A tyrosine sits beside a methionine on a loop of the target, its ring offering a flat surface for packing and its hydroxyl a partner for hydrogen bonds. The target is immunity protein 53 of a polymorphic toxin system from Actinoplanes xinjiangensis, and its partner here is a 76-residue minibinder. All structures and binding outcomes below are computed predictions, with nothing measured in an experiment.

Target sequence: MRYLIFFETPDGGWRVPRQTLMTRLSTDWPGATLVPAAEMGVTRQRDVGWTYAEDGADIEGWSATDGSGISLEGDDDLTARFAAWYRSLVPDGITVRFSDEMYSFDVEVPAGASPGEVAELLRTS

Starting binder: SEKEKFEEIKKIAYHHLKVVVKLAKKNKLSDEEVEIEFNRLKTRIKILGDVDGVDPEKIDELLKIVKILLFIIVKS

Structure prediction before any mutation:
Amino acid sequence: MRYLIFFETPDGGWRVPRQTLMTRLSTDWPGATLVPAAEMGVTRQRDVGWTYAEDGADIEGWSATDGSGISLEGDDDLTARFAAWYRSLVPDGITVRFSDEMYSFDVEVPAGASPGEVAELLRTS
Amino acid sequence: SEKEKFEEIKKIAYHHLKVVVKLAKKNKLSDEEVEIEFNRLKTRIKILGDVDGVDPEKIDELLKIVKILLFIIVKS
């Protein structure tokens, strides 16, 4: 099951900078491994890819090229932790949504939400 | 392949349509609510689908068709 965390801003509005995402991945998730970038010659909708493993659980993440969201696939606890982490990269005043690829739920992630609060959103969905 | 990627994108779009149709059976949706669901579908395709591997005209045509279906089916 894939999940997505995303936000909407007007054209030319705020986006998560690529370098901010990469720096925060290396800082906040020691041991995360970047997936090799696709060949450059055609713009790709997926930009930064990573894998992370902890205590026998694993997850893969991908960022949207325009910096408006990420997709996650893996362990549910790691999903909630990465979703809360991504929310923390986005300014408090921007509405952030958390959803699954089957559209079985689509909820707002409040500014400052903890991993436990996001895990509750996932569990009650 | 482009064909495989486009089939994935179509699955995302038609599944979203099915979900919105189920919601509409429970509650009448306004035009604004239908537009919100269409905009959510566009964002979901962008993040979940590999749209860069598919002809943008095919994506545009699919989105036009789904928008029409969304309004016709949900509002009927």

At the start, the binder's first helix lays His16 and Val19 against that tyrosine, Tyr103, and His15 against target Met102. Its second helix crosses the target's strands, where binder Arg44, Ile47 and Leu48 gather around target Leu4. Each variant is compared with the baseline, meaning the best design so far, and an edit is carried forward only if it improves on that design.

D50S, in the second helix, leaves the design a stronger predicted binder. The aspartate had no lasting contact with the target. The serine rests against target Ala64, hydrogen bonds to Thr65 and to the backbones of Gln45 and Thr65, and pairs its own backbone with that of target Arg46. The whole binder also shifts, bringing its His16 to the backbone of target Glu101, so the gain may owe as much to the new seating as to the hydroxyl. This variant becomes the baseline.

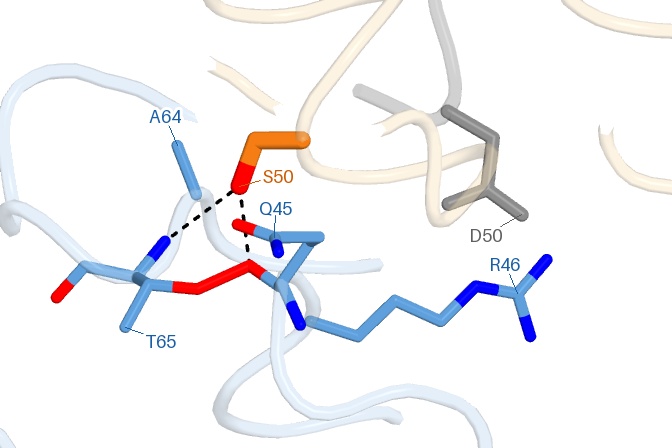
D50S beside target Gln45, Arg46, Ala64 and Thr65, with the old binder laid onto the new pose, the old side chain gray, the new one orange and target residues blue. Dashes in these pictures mark polar contacts in a single prediction; only those that persist from model to model count as bonds in the text.

If the binder undergoes L48F, its complex is expected to form far less readily. Leu48, in the second helix, lies against target Leu4 and Glu101. Phenylalanine reaches these and also target Arg2 and Tyr3, but the binder moves and its Arg44 comes off Leu4. The ring may be too bulky for the space, despite touching more residues.

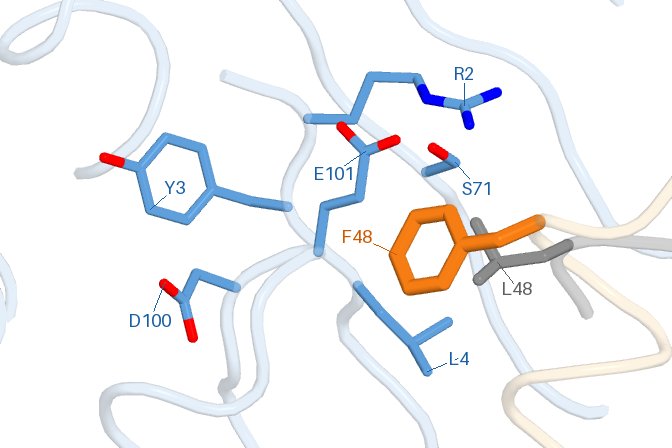
L48F among target Arg2, Tyr3, Leu4 and Glu101.

In the L48N variant, predicted recognition of the target is far poorer. The binder can no longer be placed reliably, so there are no new contacts to interpret. Asparagine is close to leucine in size, which suggests that a polar amide is a poor substitute for hydrocarbon against target Leu4.

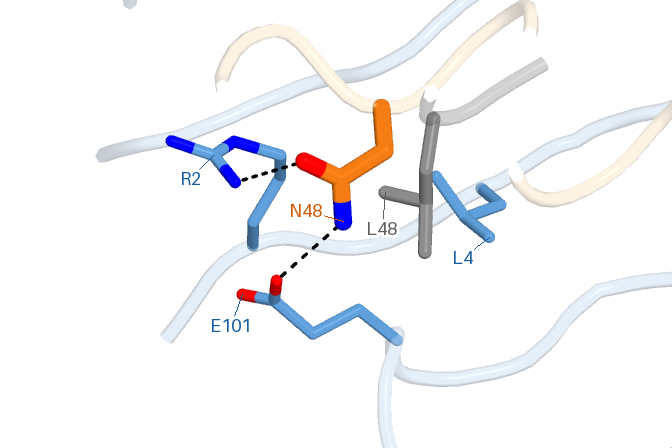
L48N with target Arg2, Leu4 and Glu101.

With G53D, in the loop after the second helix, the binder is predicted to be looser than the baseline. Glycine only grazed target Gln45, whereas aspartate hydrogen bonds to target Thr43 and the backbone of target Arg44. The binder shifts, however, losing the bond from its His16 to target Glu101 and the packing of its own Arg44 against target Phe6. The new bonds seem not to repay those losses.

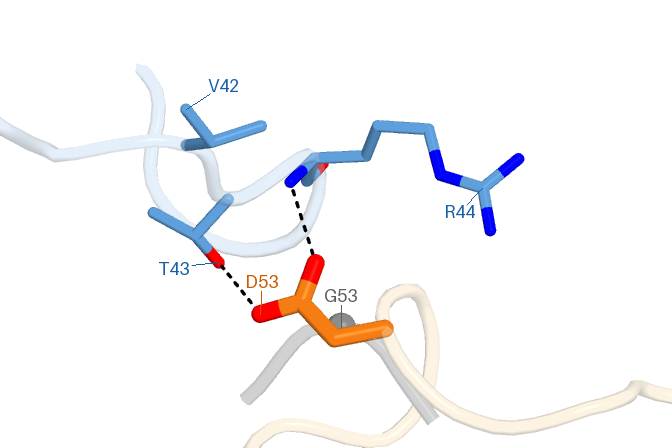
G53D near target Val42, Thr43 and Arg44, with the old binder laid onto the new pose.

The computed effect of L48K on binding is strongly unfavorable. No trustworthy arrangement of the complex emerges. Lysine might seem a natural partner for target Glu101, but the leucine it replaces also covers target Leu4, and a charged tip probably suits that nonpolar contact badly.

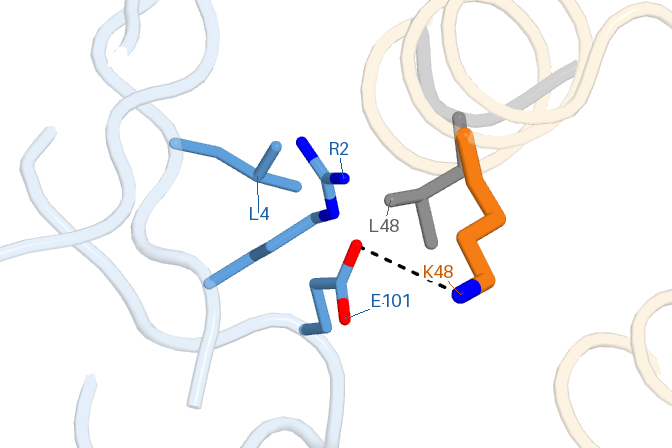
L48K with target Arg2, Leu4 and Glu101.

If I47Y is tested, it is expected to come out far behind the baseline. From the second helix, Ile47 nestles against target Phe6, Ala64 and Gly69, while the tyrosine variant has no dependable position on the target. A compact nonpolar side chain appears to fit where a long ring with a hydroxyl does not.

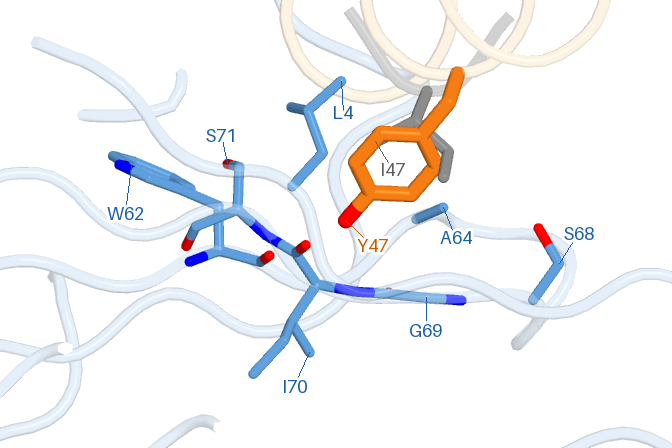
I47Y amid target Leu4, Trp62, Ala64, Gly69 and Ser71.

V19L, in the first helix, leaves an about equally good binder in the prediction. Valine and leucine both lean on target Tyr103, and the extra carbon apparently adds little to a contact already made. The baseline keeps valine.

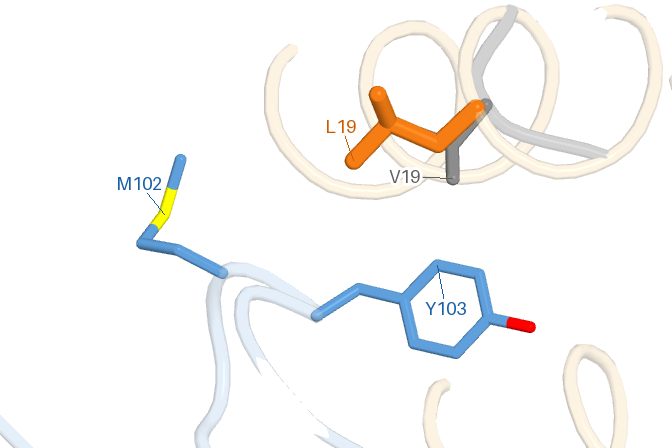
V19L beside target Met102 and Tyr103.

If the binder takes R40H, in the second helix, the complex is predicted to form more readily. Arg40 made a salt bridge with the binder's own Glu8, but it also lay against target Arg97, putting two positive charges together. The shorter, mostly neutral histidine merely brushes target Glu8, and relief of repulsion is a plausible reason for the gain. New salt bridges from binder Asp52 to target Arg46 and from binder Asp55 to target Arg44 may help too. R40H joins D50S in the baseline.

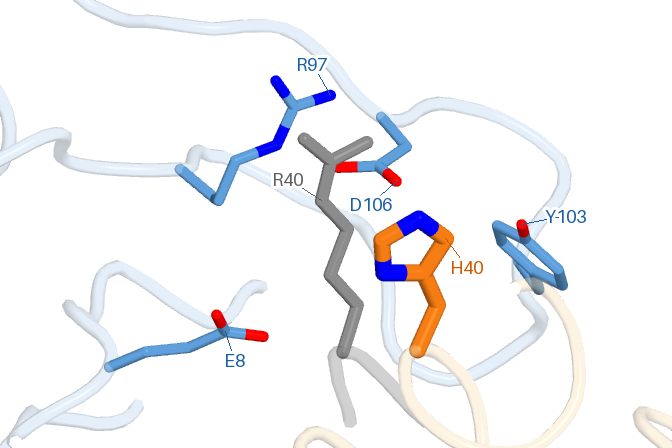
R40H among target Glu8, Arg97, Tyr103 and Asp106.

When L48F is made on this new baseline, modelled recognition is again far poorer. Leucine here touches target Leu4, and the ring adds Arg2 and Glu101, while the salt bridges just gained by binder Asp52 and Asp55 disappear. A large loss in two backgrounds strengthens the inference that shape matters here as well as nonpolar character.

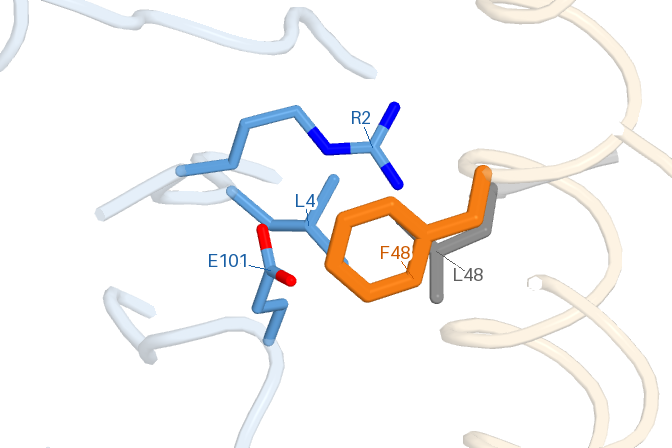
L48F beside target Arg2, Leu4 and Glu101.

V20A, in the first helix, gives a binder predicted to be looser than the baseline. Valine only just reached target Tyr103, and alanine makes no persistent contact. The salt bridge from binder Asp55 to target Arg44 also goes. Even light cover beside the tyrosine may be worth having.

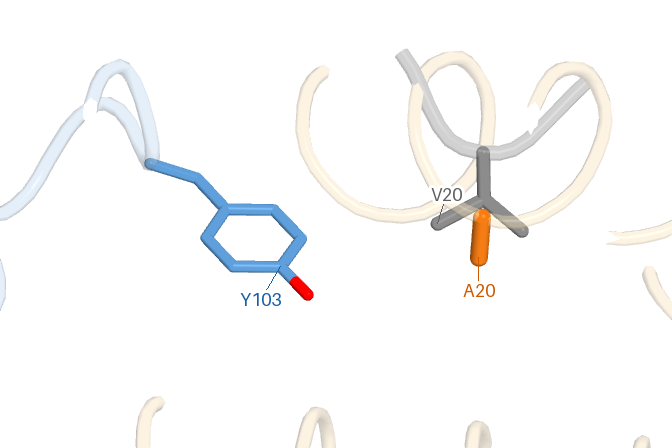
V20A near target Tyr103.

The predicted effect of V54S, in the binder's loop, is unfavorable. Both side chains make only glancing contact with target Arg44, so the contacts do not explain the loss.

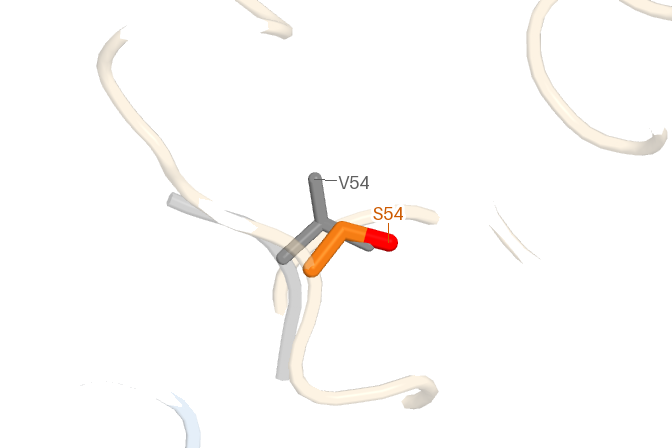
V54S, with no target residue near enough to be drawn.

Put to the test, H16N is expected to come out ahead of the baseline. In the first helix, histidine hydrogen bonded to the backbone of target Glu101 and rested on Tyr103. Asparagine keeps the bond and gives up the ring contact. Meanwhile binder Ile12 settles against target Met102, Val20 against target Tyr103 and His40 against target Arg97, although binder His15 loses its bond to the Met102 backbone. The smaller side chain may let its neighbors approach more closely. H16N is carried forward.

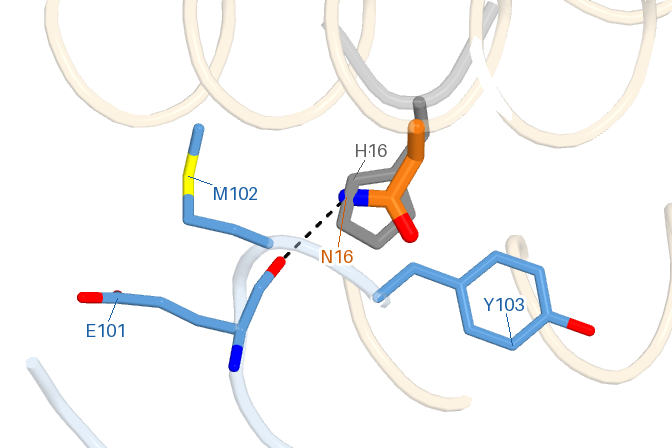
H16N beside target Glu101, Met102 and Tyr103.

R44D, in the second helix, leaves a far weaker predicted binder. The binder's Arg44 stretches across target Leu4, Phe6 and Tyr103, and with aspartate the placement of the binder becomes uncertain. Aspartate is probably too short to cover that surface, and it brings negative charge toward target Asp100 and Asp106. This variant cannot separate the two effects.

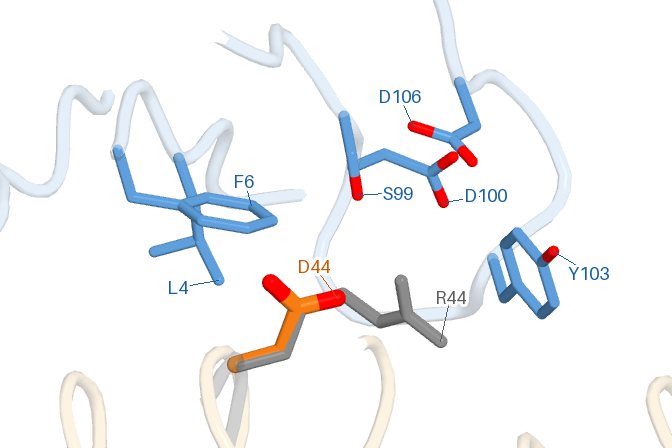
R44D laid onto the earlier design's pose, with target Leu4, Phe6, Asp100, Tyr103 and Asp106.

If the binder undergoes E2I, near the start of the first helix, the complex is expected to form about as readily. A salt bridge with target Arg44 gives way to nonpolar contact with target Val42, in what looks like an even trade. Glutamate stays.

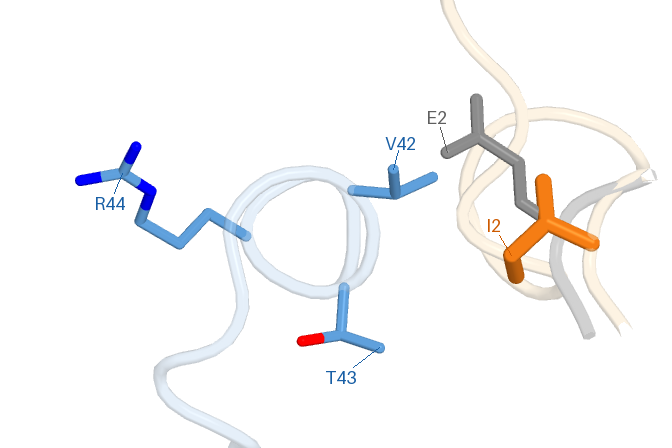
E2I near target Val42, Thr43 and Arg44.

In the E37Q variant, predicted recognition is essentially intact. From the second helix, glutamate both touches target Tyr103 and hydrogen bonds to it, and glutamine retains the bond. The negative charge therefore seems dispensable when a neutral amide can serve as the partner.

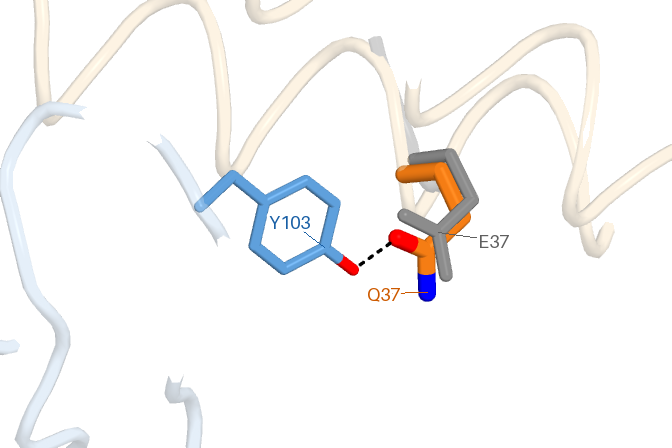
E37Q beside target Tyr103.

With V20I, the binder is modelled as roughly on par with the baseline. Isoleucine sits against target Tyr103, as valine now does. Together with the earlier loss for alanine, this suggests that the position needs enough bulk to reach the ring and gains little from more.

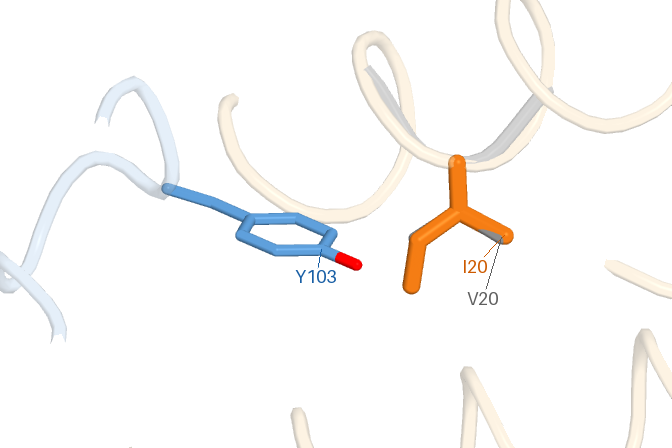
V20I beside target Tyr103.

The computed effect of D55Q, in the binder's loop, is about neutral. Glutamine still lies along target Arg44 but cannot make aspartate's salt bridge, and binder Val51 loses touch with target Ser71. That bridge appears to contribute little, which makes it a less likely source of the gain from R40H.

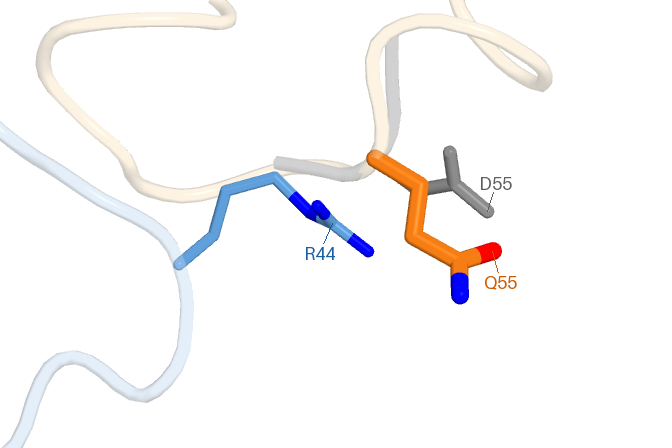
D55Q beside target Arg44.

If S50D, which restores the starting residue, is tested, it is expected to come out about level with the baseline. Aspartate now does what serine does, meeting target Ala64 and hydrogen bonding to the side chain and backbone of Thr65. Serine's earlier advantage thus seems to depend on context: with His40 and Asn16 in the binder, either residue can engage this target loop. The baseline retains serine.

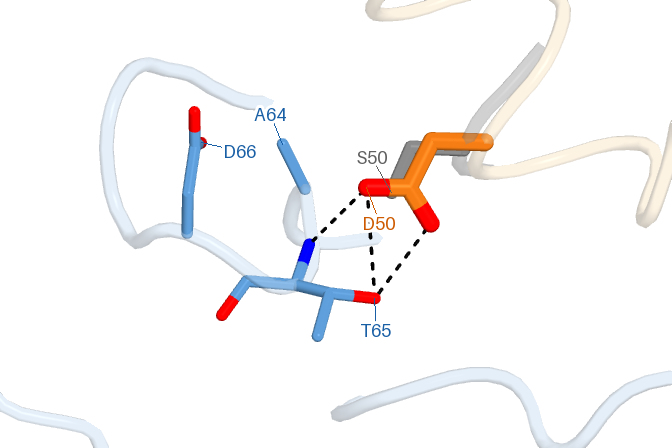
S50D with target Ala64, Thr65 and Asp66.

T43S, in the binder's second helix, leaves predicted binding about as good as before. Like threonine, serine contacts target Phe6 and Glu8 and hydrogen bonds to the glutamate. Binder Ile47 loses contact with target Ala64, but threonine's methyl group otherwise seems to matter little.

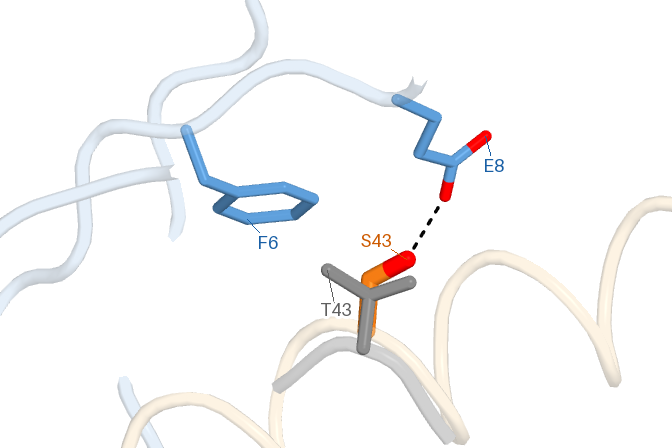
T43S beside target Phe6 and Glu8.

The best design overall carries H16N, R40H and D50S. It is predicted to bind far better than the starting binder, and its interface is modelled with confidence.

Final binder: SEKEKFEEIKKIAYHNLKVVVKLAKKNKLSDEEVEIEFNHLKTRIKILGSVDGVDPEKIDELLKIVKILLFIIVKS

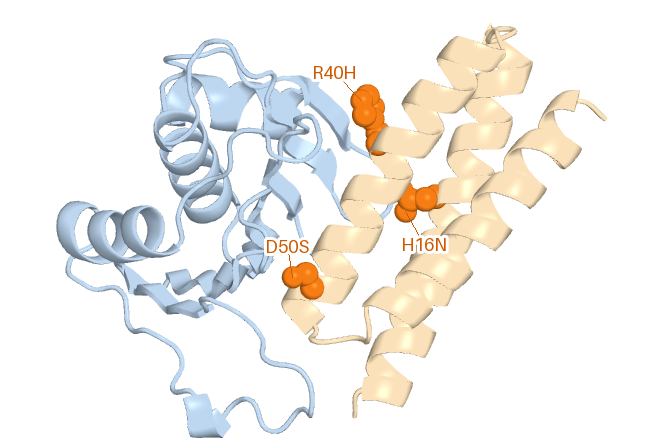
The whole final complex, with the target pale blue, the binder pale orange and the side chains that differ from the start as orange spheres.

The predictions favor a binder whose second helix covers target Leu4 and Phe6 with closely fitting side chains: a long arginine at position 44, a compact isoleucine at 47 and a leucine at 48. Every replacement tried at these positions brings a large predicted loss. Around target Tyr103, they favor medium-sized aliphatic residues at binder positions 19 and 20, and accept either glutamate or glutamine as a hydrogen bond partner at 37.

Around that core, the predictions prefer asparagine at binder position 16, bonding to the backbone of target Glu101, and histidine over arginine at 40, facing target Arg97. A small polar residue at binder position 50 suits target Thr65, while binder positions 2, 43 and 55 tolerate the edits tried. The changes to avoid in the binder are aromatic rings at 47 or 48, polar or charged groups at 48, aspartate at 44, trimming position 20 to alanine, and the loop edits G53D and V54S.